Engineer: This site mixes greasy side chains with charged and hydrogen-bonding ones, so a binder has to cover the former without stranding the latter. The target is the PRD domain of GlcT from Staphylococcus epidermidis, and the design is a 69-residue minibinder.

Target sequence: LGEDHVVQAVIESVNIINESGLITDDKNLVVALTDHIIYAYKRLKQHQMITNPFVIETKHLYSNAYNVARKVIDKLNKTLDVHFPEDEIGFIALHIASNSEKLSIH

Starting binder: SGLTVPELVAEAFRVLDEVGAGQNPEDQDLAAAGKRIVVDLAKKADDPPAALERVIPFLRPFLEQVRRA

In silico complex, binder last:
């Protein structure tokens, strides 16, 4: 898959997240998602996915961000023709939560 | 373990600081988000010491995976 597929995946991911209303300024999110998607895709192709230690806690504490992240992963799987594990839903949810006005980080 | 909630938070933060120490923006964002989860567990979990004790053993293996990649 070429650069065009990655760019499309990022655009679609940002659109899904913006439609959720969880984020008011997506500039930092776009940068973080671009880097994350590129790296995660390379790890998946190399069978080197990183385990996410926060999946259970993210589901409970940030259920809205987690549900949006699931939609993002469903779209990524389709656009990139892959199958990301649930750990990756957790990573996307953490990116959303770290950039959410309603879920500010201190 | 016998640690207080503040001590458990501090232990988790020490590992998460190592996760975010490099120049990789993804790692920095994940560390910050992890710290927020740790704080929210301390404030909002039904049993904060137990919740923190469940997460902490996974943080060191997570750091090792990030470093390996």
């Amino acid at each position: 898959l070429g650069e065009d597929h990655v760019v499309q995946a990022v655009i679609e991911s940002v659109n899904i997240i913006n439609e959720s209303g969880l984020i008011t300024d997506d500039k930092n999110l776009v940068v973080a998602l671009t880097d994350h998607i590129i790296y995660a895709y390379k790890r998946l192709k190399q069978h080197q996915m990183i385990t996410n230690p926060f999946v259970i806690e993210t589901k409970h504490l940030y259920s809205n961000a987690y549900n949006v992240a699931r939609k993002v992963i469903d779209k990524l799987n389709k656009t990139l023709d892959v199958h990301f594990p649930e750990d990756e839903i957790g990573f996307i949810a953490l990116h959303i939560a770290s950039n959410s006005e309603k879920l500010s980080i201190h | 373990s016998g640690l207080t909630v503040p001590e458990l938070v501090a232990e988790a933060f020490r590992v998460l600081d190592e996760v975010g120490a490099g120049q990789n923006p993804e790692d920095q964002d994940l560390a910050a988000a992890g710290k927020r989860i740790v704080v929210d567990l301390a404030k909002k979990a039904d049993d904060p010491p137990a919740a923190l004790e469940r997460v902490i053993p996974f943080l060191r293996p997570f750091l090792e995976q990030v470093r390996r990649a």

How do they meet?

Analyst: All structures and binding effects here are inferred by computation, and none is measured. The binder's second helix runs from target H36 and R43, past F91 and L94, to L61 and Y62. Its third helix lies along target I50, T51, P53, F54 and E57, while L16 from its first helix also reaches target F54.

Engineer: What does Q65G do, near the end of the binder's third helix?

Analyst: It is predicted to impair binding slightly. The glutamine rests against target I50 and T51 and hydrogen-bonds to the T51 backbone. The glycine mutant cannot be placed reliably, so its contacts are unknown. Glycine may loosen the helix as well as removing the side chain. The start remains the working design.

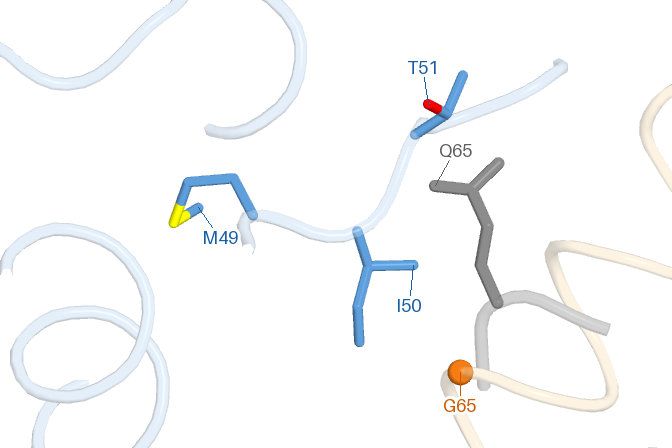
Binder Q65G beside target M49, I50 and T51, with the old side chain gray, the new residue orange and target residues blue. Only one of the repeated predictions is pictured each time, with dashes for its possible hydrogen bonds; some don't hold up in repeat predictions, and the text doesn't count them.

Engineer: And G20M/L41D/Q65N, one replacement in each helix?

Analyst: That mutant underperforms badly in silico and is dropped. Binder G20 has no consistent partner, L41 lies against target E57 and L61, and Q65 meets target I50 and T51. The new arrangement is uncertain. Aspartate at 41 could repel target E57, but the three effects cannot be separated.

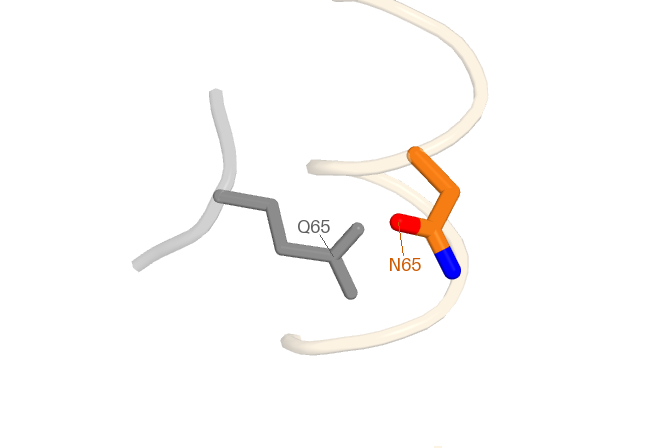
Q65N, with the old binder overlaid on the new pose and no target residue near enough to draw.

Engineer: What about F58R in the third helix?

Analyst: It is predicted to improve binding and enters the working design. The phenylalanine only grazes target P53, whereas arginine settles against it, and binder L59 gains contact there too. Arginine's hydrocarbon stem can cover a proline ring while its charged tip stays in water, which may suit this position.

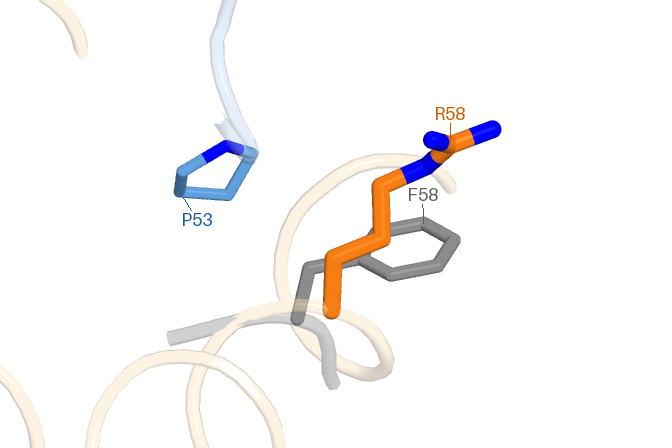
F58R beside target P53.

Engineer: How does D40H fare in the second helix?

Analyst: It is expected to hurt severely, so D40 stays. The aspartate contacts target L61 and Y62 and hydrogen-bonds to Y62. Histidine still bonds to Y62 and adds target E101, but leaves L61. The binder shifts, losing hydrogen bonds from its E26 to target H36 and from its Q65 to the target T51 backbone. Perhaps the larger ring fits only at the expense of distant contacts.

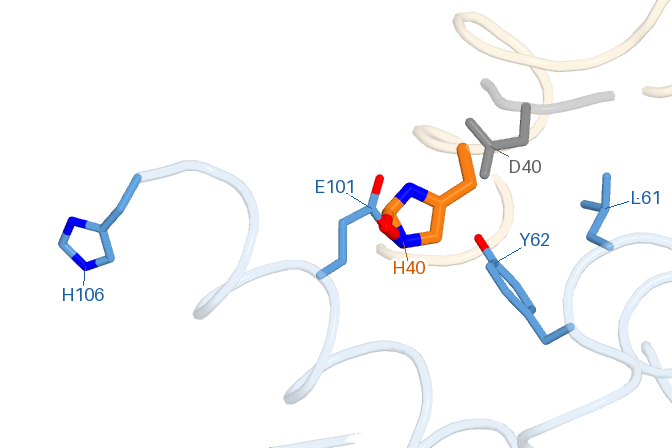
D40H among target L61, Y62, E101 and H106.

Engineer: And V55L, back in the third helix?

Analyst: It outperforms the working design in silico and is kept. Leucine touches the same target residues as valine, F54 and E57. Binder I37 gains contact with target E57, although some contacts with target P53 and I50 lapse. The longer side chain may fill the space better, but the contacts alone do not explain the gain.

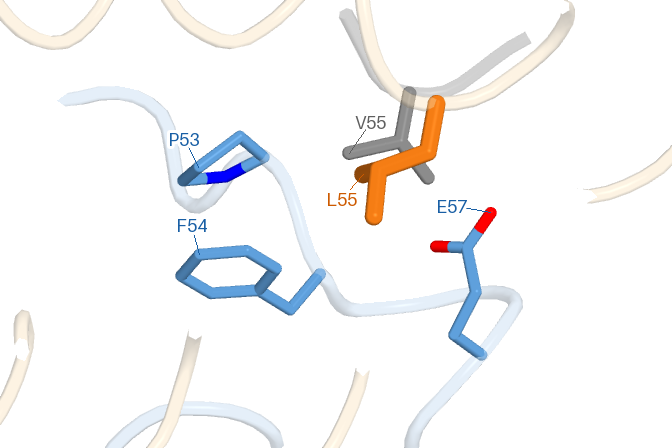
V55L with target P53, F54 and E57.

Engineer: What happens with G34F/L41R/F62I, across the second and third helices?

Analyst: The combination is predicted to be very harmful and is set aside. Locally it looks attractive: binder F34 covers target F54 and L94, R41 forms a salt bridge with target E57, and I62 reaches target F54 and F91 besides P53. But the binder moves, its D40 loses the hydrogen bond to target Y62, and its E26 approaches the like-charged target D35. A ring in place of glycine may force that movement, though no mutant isolates it.

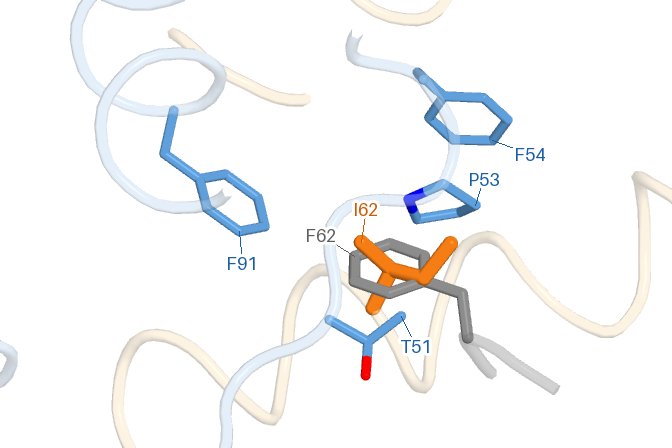
F62I with target T51, P53, F54 and F91.

Engineer: What does I37V do in the second helix?

Analyst: It is predicted to be harmless, with no clear gain, so isoleucine stays. Valine is one carbon smaller and retains target F54 and Y62 while giving up E57 and L61. Binder N24 and E26 meanwhile pick up target Y39. Either those contacts compensate, or the aromatic neighbours are what position 37 mainly needs.

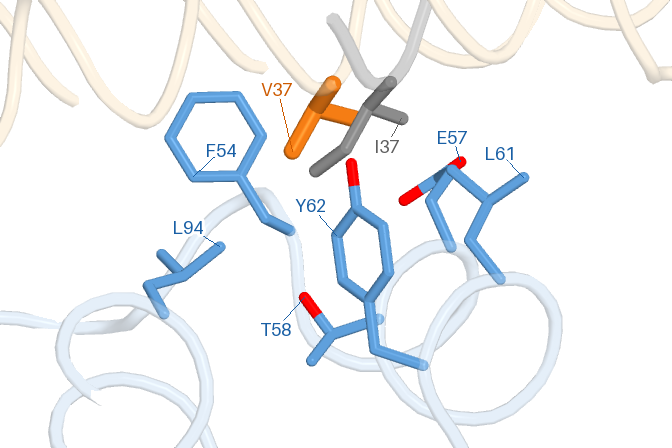
I37V among target F54, E57, L61, Y62 and L94.

Engineer: And D29R/L30T/I37V, all in that helix?

Analyst: Together they are expected to help slightly, and all three are carried forward. Binder D29 has no regular partner, whereas R29 lies against target A32 and forms a salt bridge with D35. Threonine at 30 only brushes target F91, which leucine covers, and V37 again keeps target F54 and Y62. The new charge pair is a plausible source of the gain, but D29R is not assessed alone.

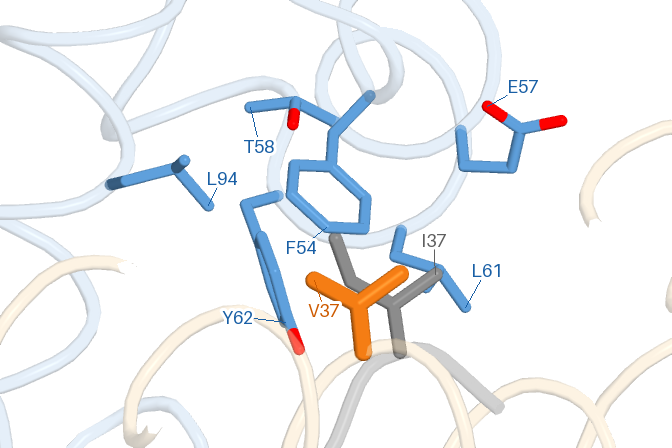
I37V within the triple replacement, with target F54, E57, L61, Y62 and L94.

Engineer: What about A69Q, at the binder's C terminus?

Analyst: Predicted binding is about the same, and alanine stays. It has no stable contact, and glutamine merely skims target I50. Such a light touch from a presumably mobile chain end may be worth little.

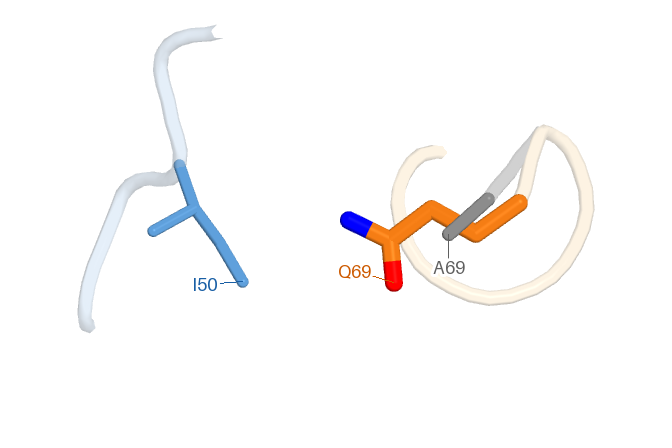
A69Q near target I50.

Engineer: How about N24F/E26S/Q65F, in a loop, the second helix and the third?

Analyst: This mutant is predicted to impair binding greatly and is discarded. Binder F24 makes only glancing contact with target D35 and Y39, where asparagine has no steady partner. Serine at 26 touches target Y39 but loses glutamate's hydrogen bond to H36. Phenylalanine at 65 touches target T51 without glutamine's hydrogen bonds. The binder also shifts, bringing its N-terminal region against target I11 and V14. Losing polar contacts in two places may unseat it, but no single replacement can be blamed.

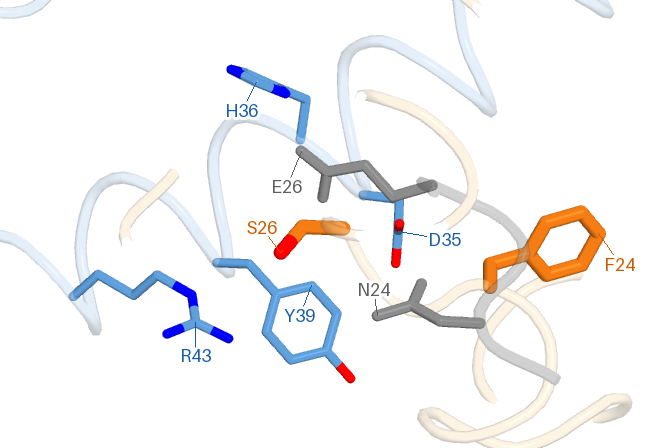
E26S and N24F with target D35, H36, Y39 and R43.

Engineer: And Q65V by itself?

Analyst: It performs about equally in silico, so the working design keeps glutamine. Valine gives up target I50 and the hydrogen bonds to T51, which it scarcely reaches, while binder K44 gains target S104 and H106. Those hydrogen bonds therefore seem dispensable here, and glycine's small penalty may reflect flexibility or having no side chain at all.

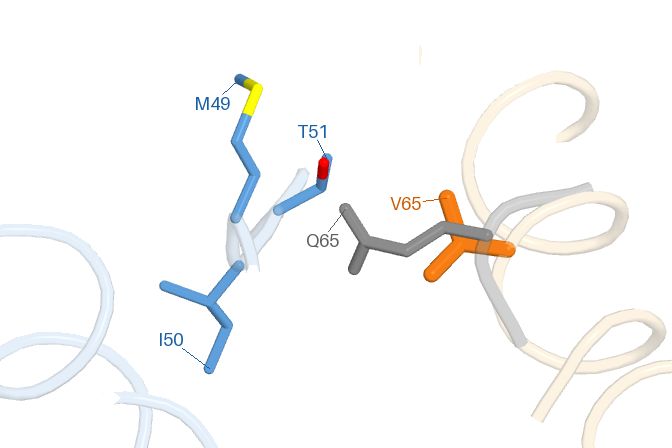
Q65V beside target M49, I50 and T51.

Engineer: What does D27M do, early in the second helix?

Analyst: It is predicted to be slightly helpful and joins the working design. Aspartate has no lasting contact, while methionine reaches target I50. A flexible, nonpolar side chain is probably a better neighbour for isoleucine than a carboxylate is. Binder L16 also regains target F54, and binder E26 loses its close charge opposition with target D35, so the benefit may be partly indirect.

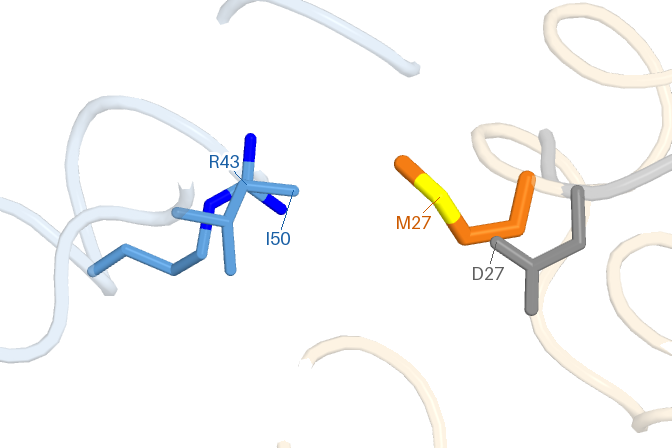
D27M with target R43 and I50.

Engineer: How does A69Q behave with M27 present?

Analyst: It is expected to make little difference and is not adopted. Unlike alanine, glutamine now lies against target R43 and I50 and hydrogen-bonds to the Q48 backbone. The cost of ordering the chain end and stripping water from the amide may cancel what those contacts offer.

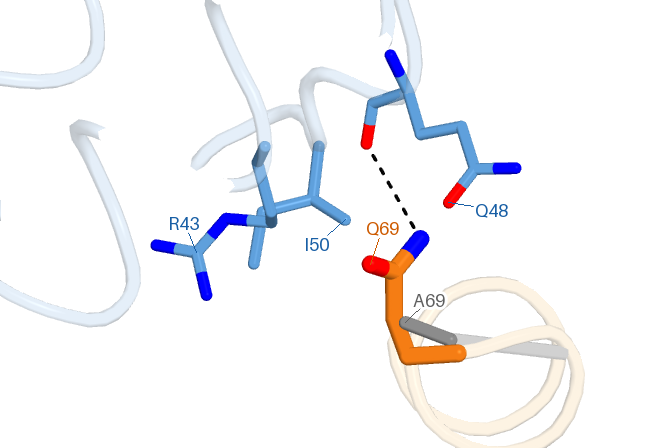
A69Q with target R43, Q48 and I50.

Engineer: And R36L, midway along the second helix?

Analyst: The replacement is predicted to be harmless but no improvement, so arginine remains. Its hydrogen bond to target S98 gives way to simple contact between leucine and that serine. Binder A33 gains target L94, while binder V37 loses target Y62 and binder D40 loses target L61. Position 36 apparently does not depend on charge.

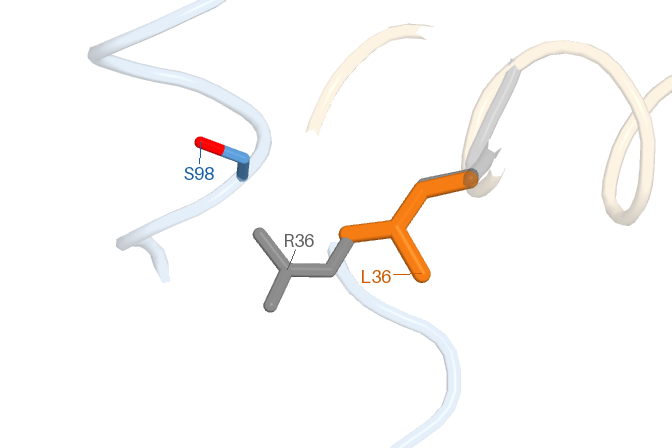
R36L beside target S98.

Engineer: What about D40V, one turn further on?

Analyst: It underperforms in silico, and D40 is retained. Valine leans on target E101, leaving L61 and Y62, and its side chain cannot hydrogen-bond. Binder M27 also loses target I50. Since histidine keeps a bond to Y62 and still fares poorly, aspartate's advantage probably involves its size or charge as well as that bond.

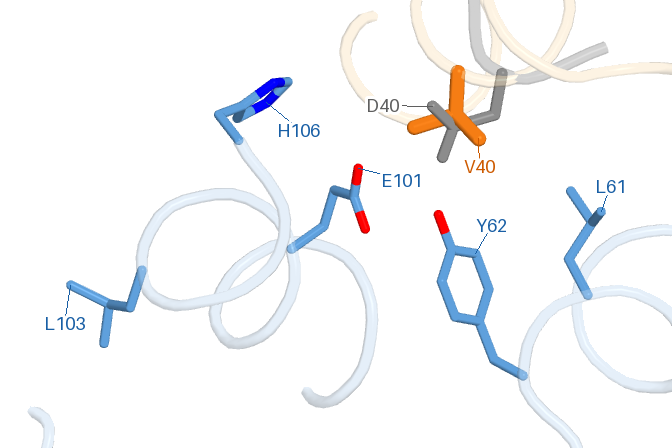
D40V among target L61, Y62, E101, L103 and H106.

Engineer: And R58L in the third helix?

Analyst: It is predicted to leave binding roughly unchanged, so arginine stays. In the working design, R58 covers target P53, hydrogen-bonds to its backbone and pairs with target E57. Leucine preserves only the nonpolar contact, while binder R54 takes up a salt bridge with E57. Both residues sit against P53 where phenylalanine only grazes it, suggesting that fit matters more than charge here.

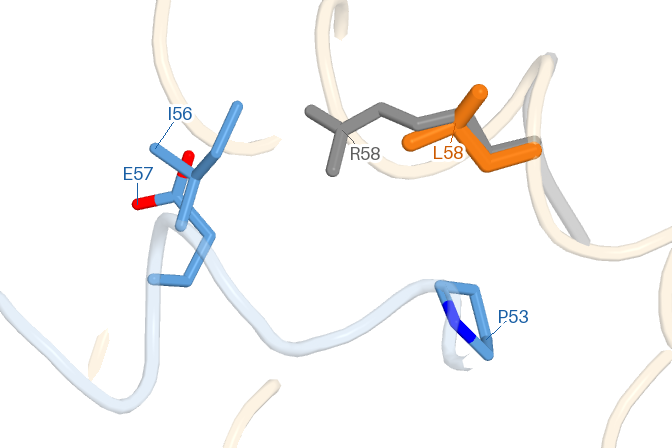
R58L with target P53, I56 and E57.

Engineer: Which design ranks highest overall?

Analyst: The one carrying D27M/D29R/L30T/I37V/V55L/F58R. It far outperforms the start in silico, and its interface is predicted with confidence.

Final binder: SGLTVPELVAEAFRVLDEVGAGQNPEMQRTAAAGKRVVVDLAKKADDPPAALERLIPRLRPFLEQVRRA

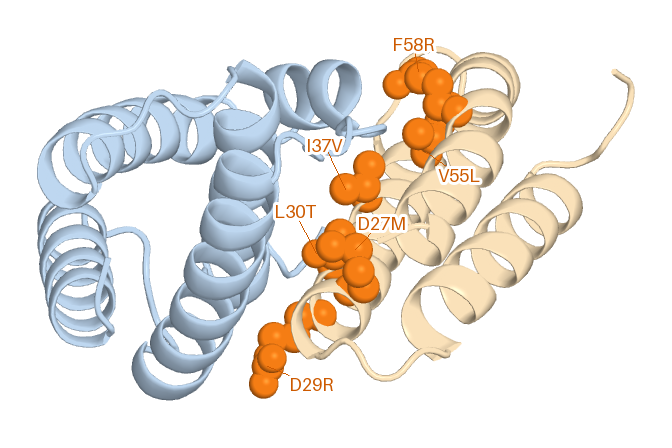
The whole final complex, with the target pale blue, the binder pale orange and side chains that differ from the start as orange spheres.

Engineer: So what does this target want from a binder?

Analyst: The predictions favor a nonpolar cluster around target F54, supplied by binder L16, V37, L55 and L59, with leucine preferred to valine at 55. Beside it, binder L41 covers target L61, and binder F62 spans target P53 and F91. Arginine or leucine at 58 suits target P53, and methionine at 27 adds a little near target I50.

Among polar positions, the clearest preference is aspartate at binder 40, facing target Y62. Binder E26 against target H36 and R43, and binder R29 against target D35, offer complementary chemistry, though both are changed only in combinations. Binder positions 36, 65 and 69 tolerate some variety.

The predictions disfavor histidine or valine at 40 and, mildly, glycine at 65. They strongly disfavor the combinations that put a charge at 41 or replace E26 and Q65 together. New local contacts are poor compensation when the binder shifts and loses established ones.